# Mutating a nanobody against a Vibrio parahaemolyticus transcriptional regulator

The target is a helix-turn-helix transcriptional regulator from Vibrio parahaemolyticus, possibly just one domain of it.

Target sequence: MELSKPTKLLATGKVLELLGVSRSSLDKLGQDGKFPKPLRVVKNRNSWPDSEVRMMILVFSSDASDDVIKSKVKEIEEARKGLI

Starting nanobody, numbered sequentially along the chain: QVQLVESGGGLVQAGGSLRLSCVVSGSIDSKYISGWYRQAPGKQRELVAAISPTGLPGYVDSVKGRFTISKDNAKKTVYLQMNSLKPEDTADYFCNLPDLDSGSKAVWGQGTQVTVSS

Predicted starting complex, target first:
Amino acid sequence: MELSKPTKLLATGKVLELLGVSRSSLDKLGQDGKFPKPLRVVKNRNSWPDSEVRMMILVFSSDASDDVIKSKVKEIEEARKGLI
Amino acid sequence: QVQLVESGGGLVQAGGSLRLSCVVSGSIDSKYISGWYRQAPGKQRELVAAISPTGLPGYVDSVKGRFTISKDNAKKTVYLQMNSLKPEDTADYFCNLPDLDSGSKAVWGQGTQVTVSS
């Protein structure tokens, strides 16, 4: 089994700070499939790999269509399966 | 209304360096993502680099390792340091403030032309 590169996990509060958005906006992005689903390493605590948040900053900044954003989210979520 | 003024472009030899500046003015707090974009003749404007409100940078693959985005919140200025420039970096360069939540977006500025000769 190959270990992936170390990834810092970010709690919801840090993600909101990095993106400059409200919690309700982040929740809506997730509901719409436009942000990766959180990891639940600890019960009742959402976290995201910082690499995924960085990629989403670029995606959102690129003037991509909703379809492109959703496709990128699916790619990100598929890639994370190799970590479990 | 948020206004953006780009500067620092010019003609430079391949392998050279330039530093672009983007002055942000108007009624806006400091909690915004900033981006640098470029548009070559006949092509669509494309993202080059982005920086989060707290200073976390991101780069497209074609510029990673050569370009550095940074910002100075006190001066409301976003920078793009461009090193090891290549002819394919020739373009008009623009900054903008992408809006992930709601509210207004900044109006695109006039940009600043970067020309890299071989």

Every structure and binding effect described here is predicted by computation, not measured.

## Candidate 1: I33N

With I33N, predicted binding is weaker. In the starting design, which is the first template, I33 of CDR1 rests against the target's L19 and I57. The asparagine variant has no reliable bound structure, so its contacts are unknown, but a polar amide is probably a poor partner for these hydrophobic side chains. The template keeps I33.

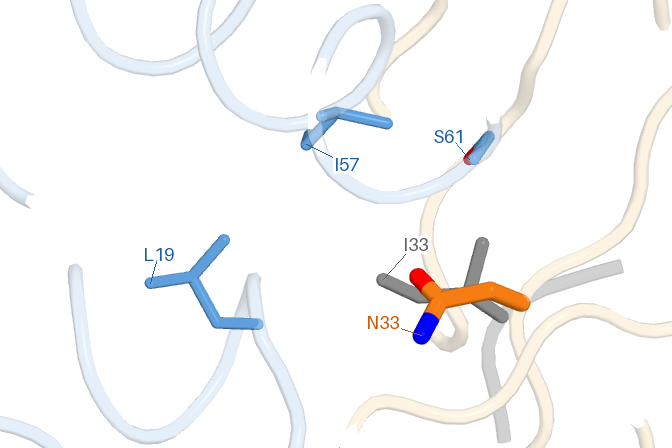
I33N beside target L19, I57 and S61, with the old side chain in gray, the new one in orange and target residues in blue. These views use one predicted model apiece and draw its polar contacts as dashes; only those that persist from model to model count as bonds in the text.

## Candidate 2: G58Y and D101Q

Predicted affinity is far lower with G58Y and D101Q together. In the template, G58 of CDR2 only grazes target L58, and D101 of CDR3 hydrogen-bonds to target S25. The variant cannot be placed with confidence. Tyrosine may be too bulky, or glutamine may disturb the hydrogen bond, and the two effects cannot be separated. Both mutations are dropped.

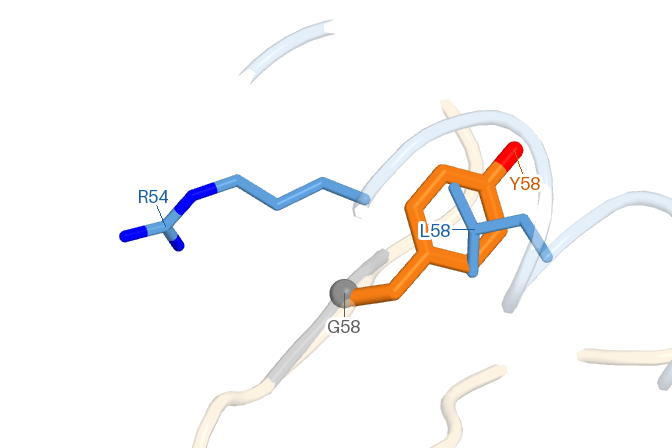
G58Y near target R54 and L58, with the variant overlaid on the template's pose.

## Candidate 3: L56G

L56G makes the modelled interaction weaker. The template's L56, in CDR2, lies against target L18 and R54. Glycine has no side chain to cover that surface and also makes the loop more flexible, either of which could explain why no dependable pose emerges. L56 stays.

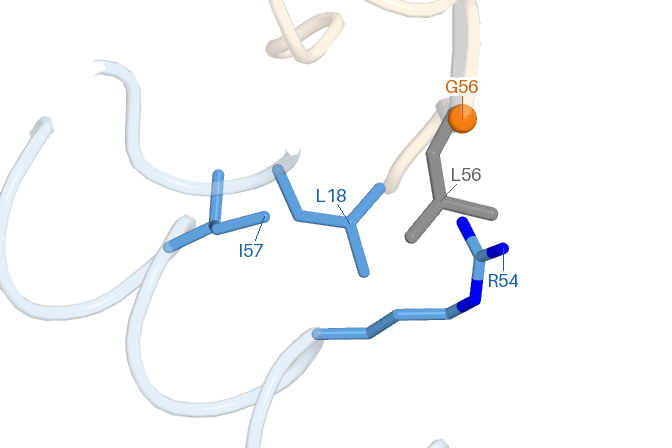
L56G with target L18, R54 and I57.

## Candidate 4: T54I

Predicted affinity is essentially unchanged by T54I. The threonine, in CDR2, sits against target E17. Isoleucine keeps that contact and also reaches target L18, but the extra hydrophobic contact brings no clear gain. The threonine hydroxyl seems dispensable, though the template retains it.

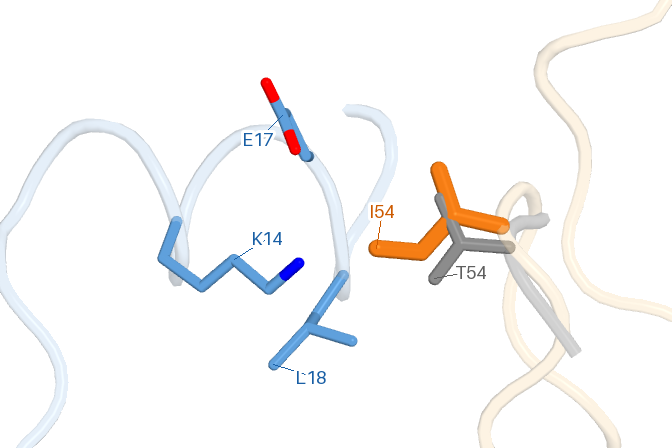
T54I beside target K14, E17 and L18.

## Candidate 5: L56Q and L100F

Combining L56Q with L100F leaves predicted binding much weaker. In the template, L56 covers target L18 and R54, while L100 of CDR3 nestles among target L19, V21 and F60. The variant's pose is uncertain. One mutation adds polarity and the other bulk, and either could be responsible. Neither is kept.

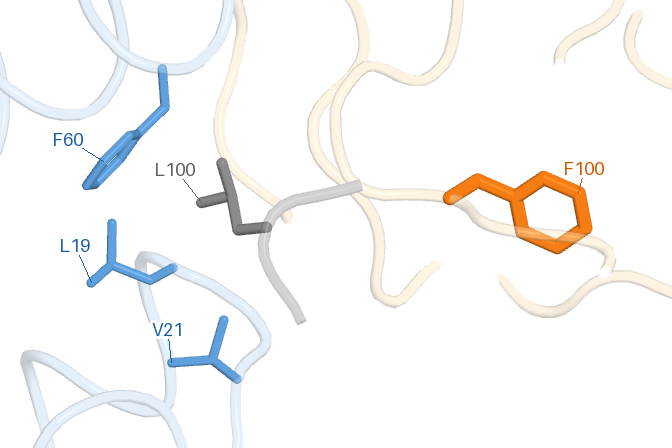
L100F among target L19, V21 and F60, with the variant superimposed on the template's pose.

## Candidate 6: L100Q

The modelled interaction gets weaker with L100Q. The leucine's partners on the target, L19, V21 and F60, are all nonpolar, so a glutamine amide would probably give up water there without finding hydrogen bonds in return. That is an inference, as the variant has no trustworthy pose. The template is unchanged.

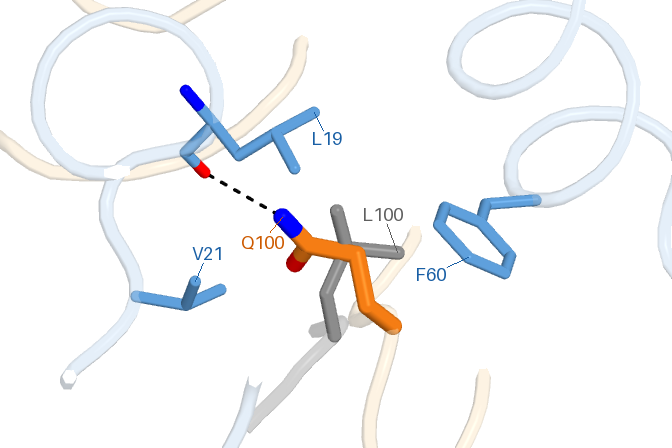
L100Q next to target L19, V21 and F60.

## Candidate 7: L100V

L100V gives higher predicted affinity. Valine keeps the leucine's contacts with target V21 and F60 and exchanges target L19 for L29. Elsewhere, binder I33 loses its packing against target I57. A compact, branched side chain seems to fit this hydrophobic patch better while keeping the nonpolar character that glutamine lacks. This candidate becomes the template.

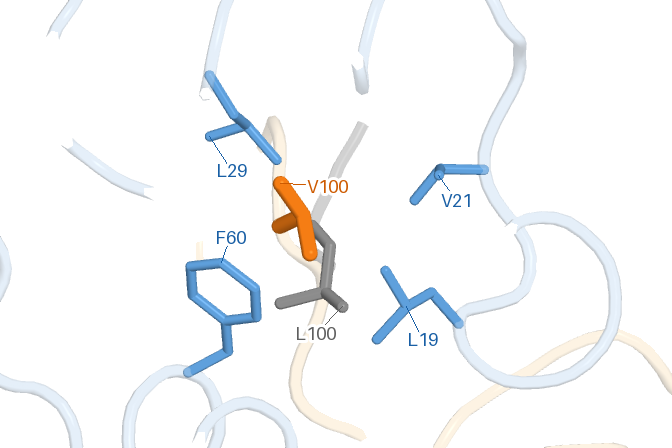
L100V with target L19, V21, L29 and F60.

## Candidate 8: G58V

Predicted binding is stronger with G58V. Where glycine hardly reaches target L58, valine presses against target R54, I57 and L58, all on one helix. It likely fills space that glycine leaves empty, burying hydrophobic surface with only a small side chain. The template now carries G58V and L100V.

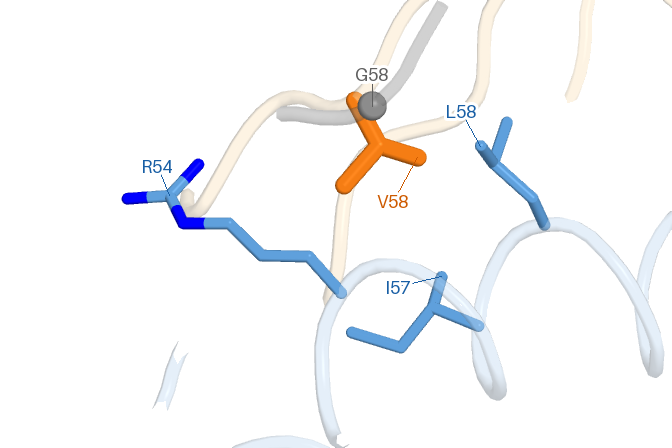
G58V against target R54, I57 and L58.

## Candidate 9: L56P

L56P lowers predicted affinity. Leucine touches both L18 and R54 of the target, whereas proline holds only L18. Its ring has less reach and restricts the CDR2 backbone, so it may give up a contact without offering anything in exchange. The mutation is discarded.

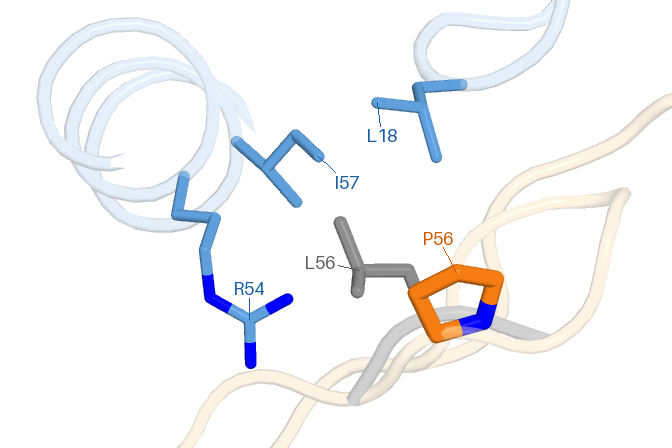
L56P near target L18, R54 and I57.

## Candidate 10: P98A

With P98A, the modelled interaction gets much weaker. P98 of CDR3 rests on target S61, while alanine only brushes target F60 and S61.

The changes spread across the interface. Binder I33 gains contact with target I57 and F60, and binder Y37 gains a hydrogen bond to the backbone of target S62. However, binder L47, S52 and V100 lose their packing against target S61, L18 and L29, respectively. This suggests that the rigid proline shapes CDR3 and helps seat the whole nanobody. P98 stays.

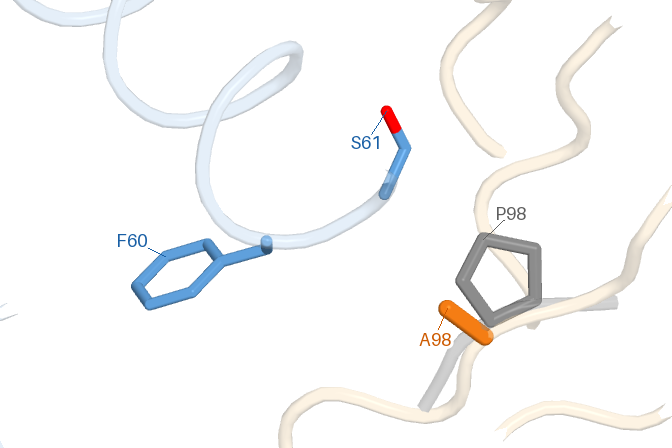
P98A beside target F60 and S61.

## Candidate 11: T54F

Predicted binding is weaker for T54F. Phenylalanine lies against target E17 just as threonine does, so the contacts do not explain the loss. A large aromatic ring may be awkward beside this charged residue, where the smaller isoleucine is tolerated. The template keeps T54.

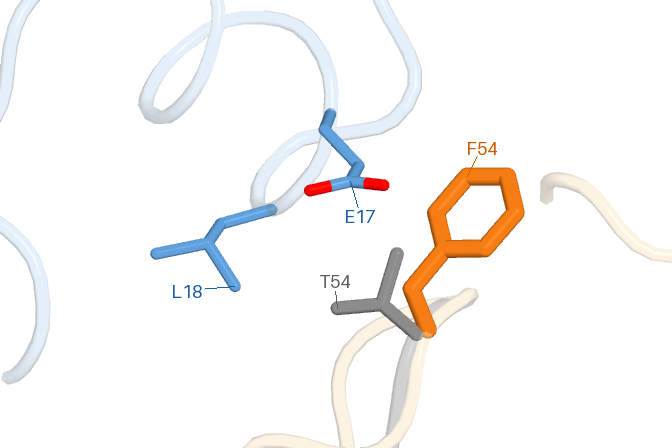
T54F with target E17 and L18.

## Candidate 12: T54N

T54N leaves the modelled interaction about the same. Threonine's packing against target E17 gives way to faint contact with target K14, E17 and L18. Since neither loosening the contact here nor extending it with isoleucine matters much, position 54 probably contributes little. The mutation is not carried forward.

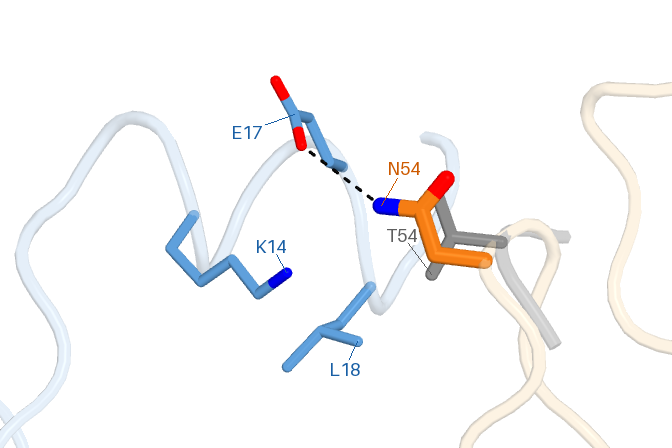
T54N near target K14, E17 and L18.

## Candidate 13: A50K and L56E

Together, A50K and L56E give far lower predicted affinity. In the template, A50 of CDR2 just skims target I57 and S61, and L56 lies on target L18 and R54. No convincing pose is found for the variant. A long, charged lysine may not fit where alanine sits, but the glutamate could also contribute. Both are set aside.

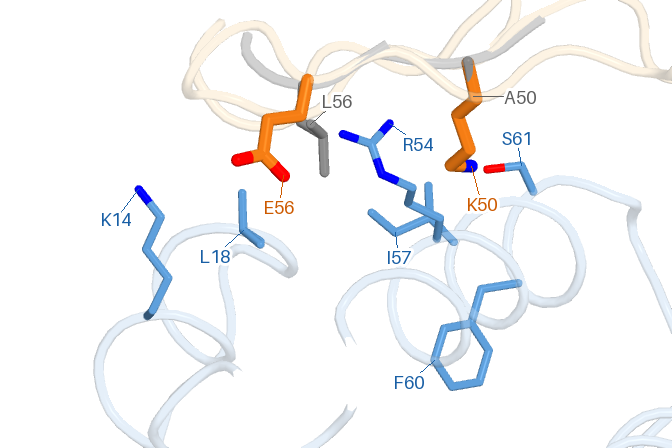
L56E and A50K with target K14, L18, R54, I57, F60 and S61, the variant laid over the template's pose.

## Candidate 14: Y59F and P98V

The pair Y59F and P98V makes predicted binding weaker. Y59 of CDR2 has only a glancing contact with target L58, and phenylalanine makes no lasting one. Valine at 98 keeps proline's contact with target S61 and adds F60.

Binder I33 gains packing against target I57 and S61, and binder Y37 gains a hydrogen bond to S61. Yet, as with P98A, binder L47 comes away from target S61 and binder V100 from target L29. The shared pattern points to the loss of proline, although Y59F is not tested alone. The template stands.

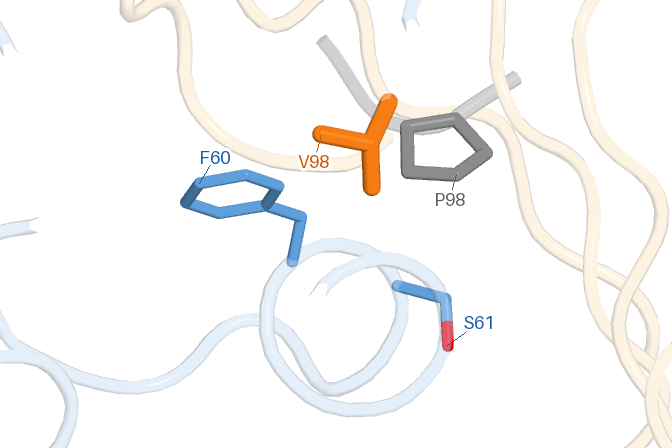
P98V next to target F60 and S61.

## Candidate 15: I33N

On the current template, I33N makes the modelled interaction much weaker. Here isoleucine only lightly touches target L19, I57 and S61, and asparagine forms a hydrogen bond to the backbone of L19. The contacts alone do not explain so large a loss. Both tests of this mutation suggest that the site favors a nonpolar residue, perhaps because one hydrogen bond cannot repay the cost of burying an amide. I33 remains.

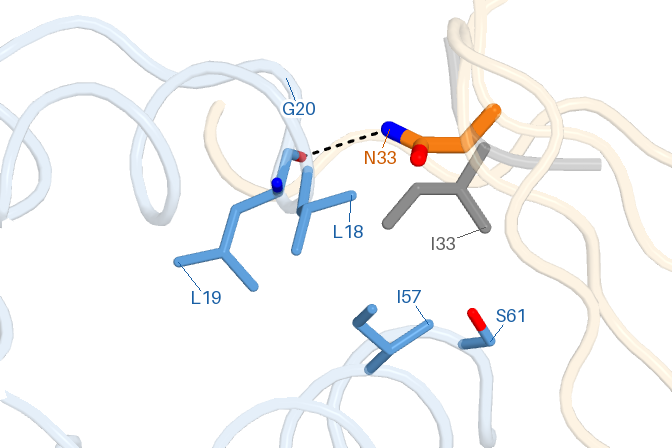
I33N among target L18, L19, G20, I57 and S61.

## Candidate 16: V58P

Predicted affinity is far lower after V58P. Valine fits against target R54, I57 and L58, while the proline variant has no well-defined pose. Proline is similar in size, but it lacks a backbone NH and restricts the chain's angles, so it may distort this end of CDR2. V58 is retained.

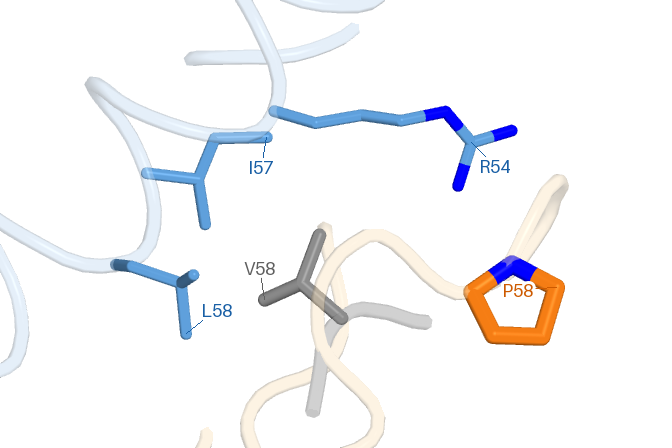
V58P by target R54, I57 and L58, with the variant placed on the template's pose.

## Candidate 17: T54N and L56P

Predicted binding is weaker when T54N and L56P are combined. Asparagine keeps threonine's contact with target E17 and adds a hydrogen bond to it. Proline holds target R54 but gives up L18, and binder P53 loses contact with target L19. Alone on this template, T54N is neutral and L56P is unfavorable, so proline is the likelier cause. Neither is adopted.

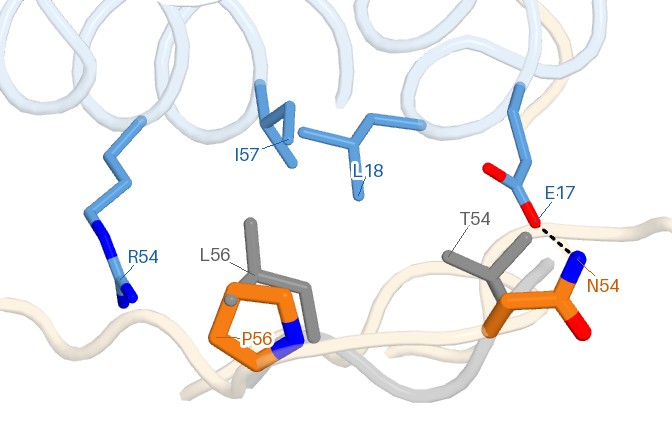
L56P and T54N with target E17, L18, R54 and I57.

## Candidate 18: L56D and D101E

With L56D and D101E, the modelled interaction gets stronger. Aspartate at 56 gives up leucine's contact with target R54, but stays against target L18 and forms a salt bridge with target K14. In the template, D101 now only just reaches target S25. Glutamate, one carbon longer, lies against target V21 and S25 and hydrogen-bonds to both S25 and the backbone of target S22.

Each carboxylate finds a polar partner, which plausibly explains the gain, but neither mutation is isolated and the credit cannot be divided. Both are kept.

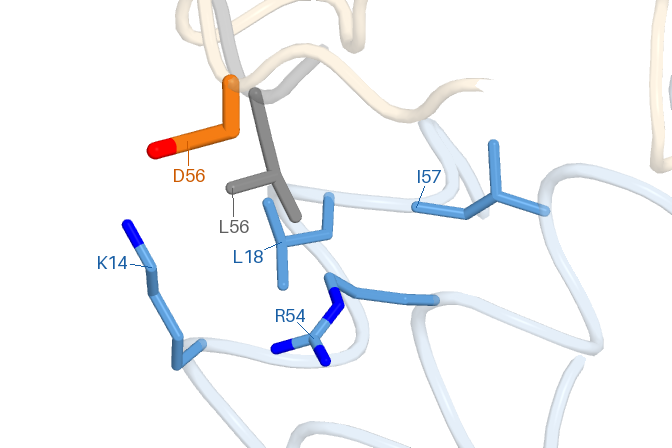
L56D beside target K14, L18, R54 and I57.

## The final design

Candidate 18 is the best design overall, carrying L56D, G58V, L100V and D101E. Its predicted binding is much stronger than that of the starting nanobody, and its interface is modelled with confidence.

Final sequence: QVQLVESGGGLVQAGGSLRLSCVVSGSIDSKYISGWYRQAPGKQRELVAAISPTGDPVYVDSVKGRFTISKDNAKKTVYLQMNSLKPEDTADYFCNLPDVESGSKAVWGQGTQVTVSS

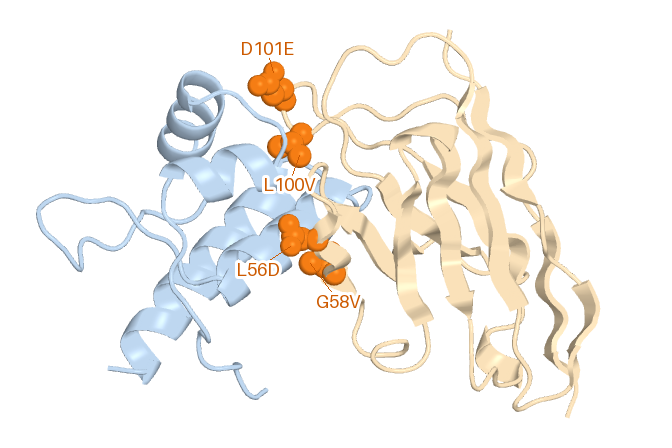
The whole final complex, with the target in pale blue, the binder in pale orange and the side chains that differ from the start as orange spheres.

## What this target wants from a binder

The predictions favor compact hydrophobic side chains on the target's nonpolar surfaces. Binder V58 covers target R54, I57 and L58, binder V100 meets target V21 and F60, and binder I33 rests on target I57. Proline is favored at binder position 98, against target S61, probably for its hold on CDR3.

Around these, the favored design has polar groups with specific partners. Binder D56 pairs with target K14 while touching L18, and binder E101 bonds to target S22 and S25, though these two acids are supported only as a pair.

Several unmutated residues complete the modelled interface. In the binder's framework, Y37 hydrogen-bonds to the backbone of target S61, and L47 lies on target L58 and S61. Binder S52 contacts target L18. Binder K105 hydrogen-bonds to the backbone of target S61 and S62 and forms a salt bridge with target D63. Binder position 54, beside target E17, accepts threonine, isoleucine or asparagine about equally.

In the binder, the predictions disfavor asparagine at 33, phenylalanine at 54, glycine or proline at 56, proline at 58, alanine at 98 and glutamine at 100. A50K, L56Q, L56E, G58Y, Y59F, P98V, L100F and D101Q appear only in unfavorable pairs, so the evidence against each is less certain.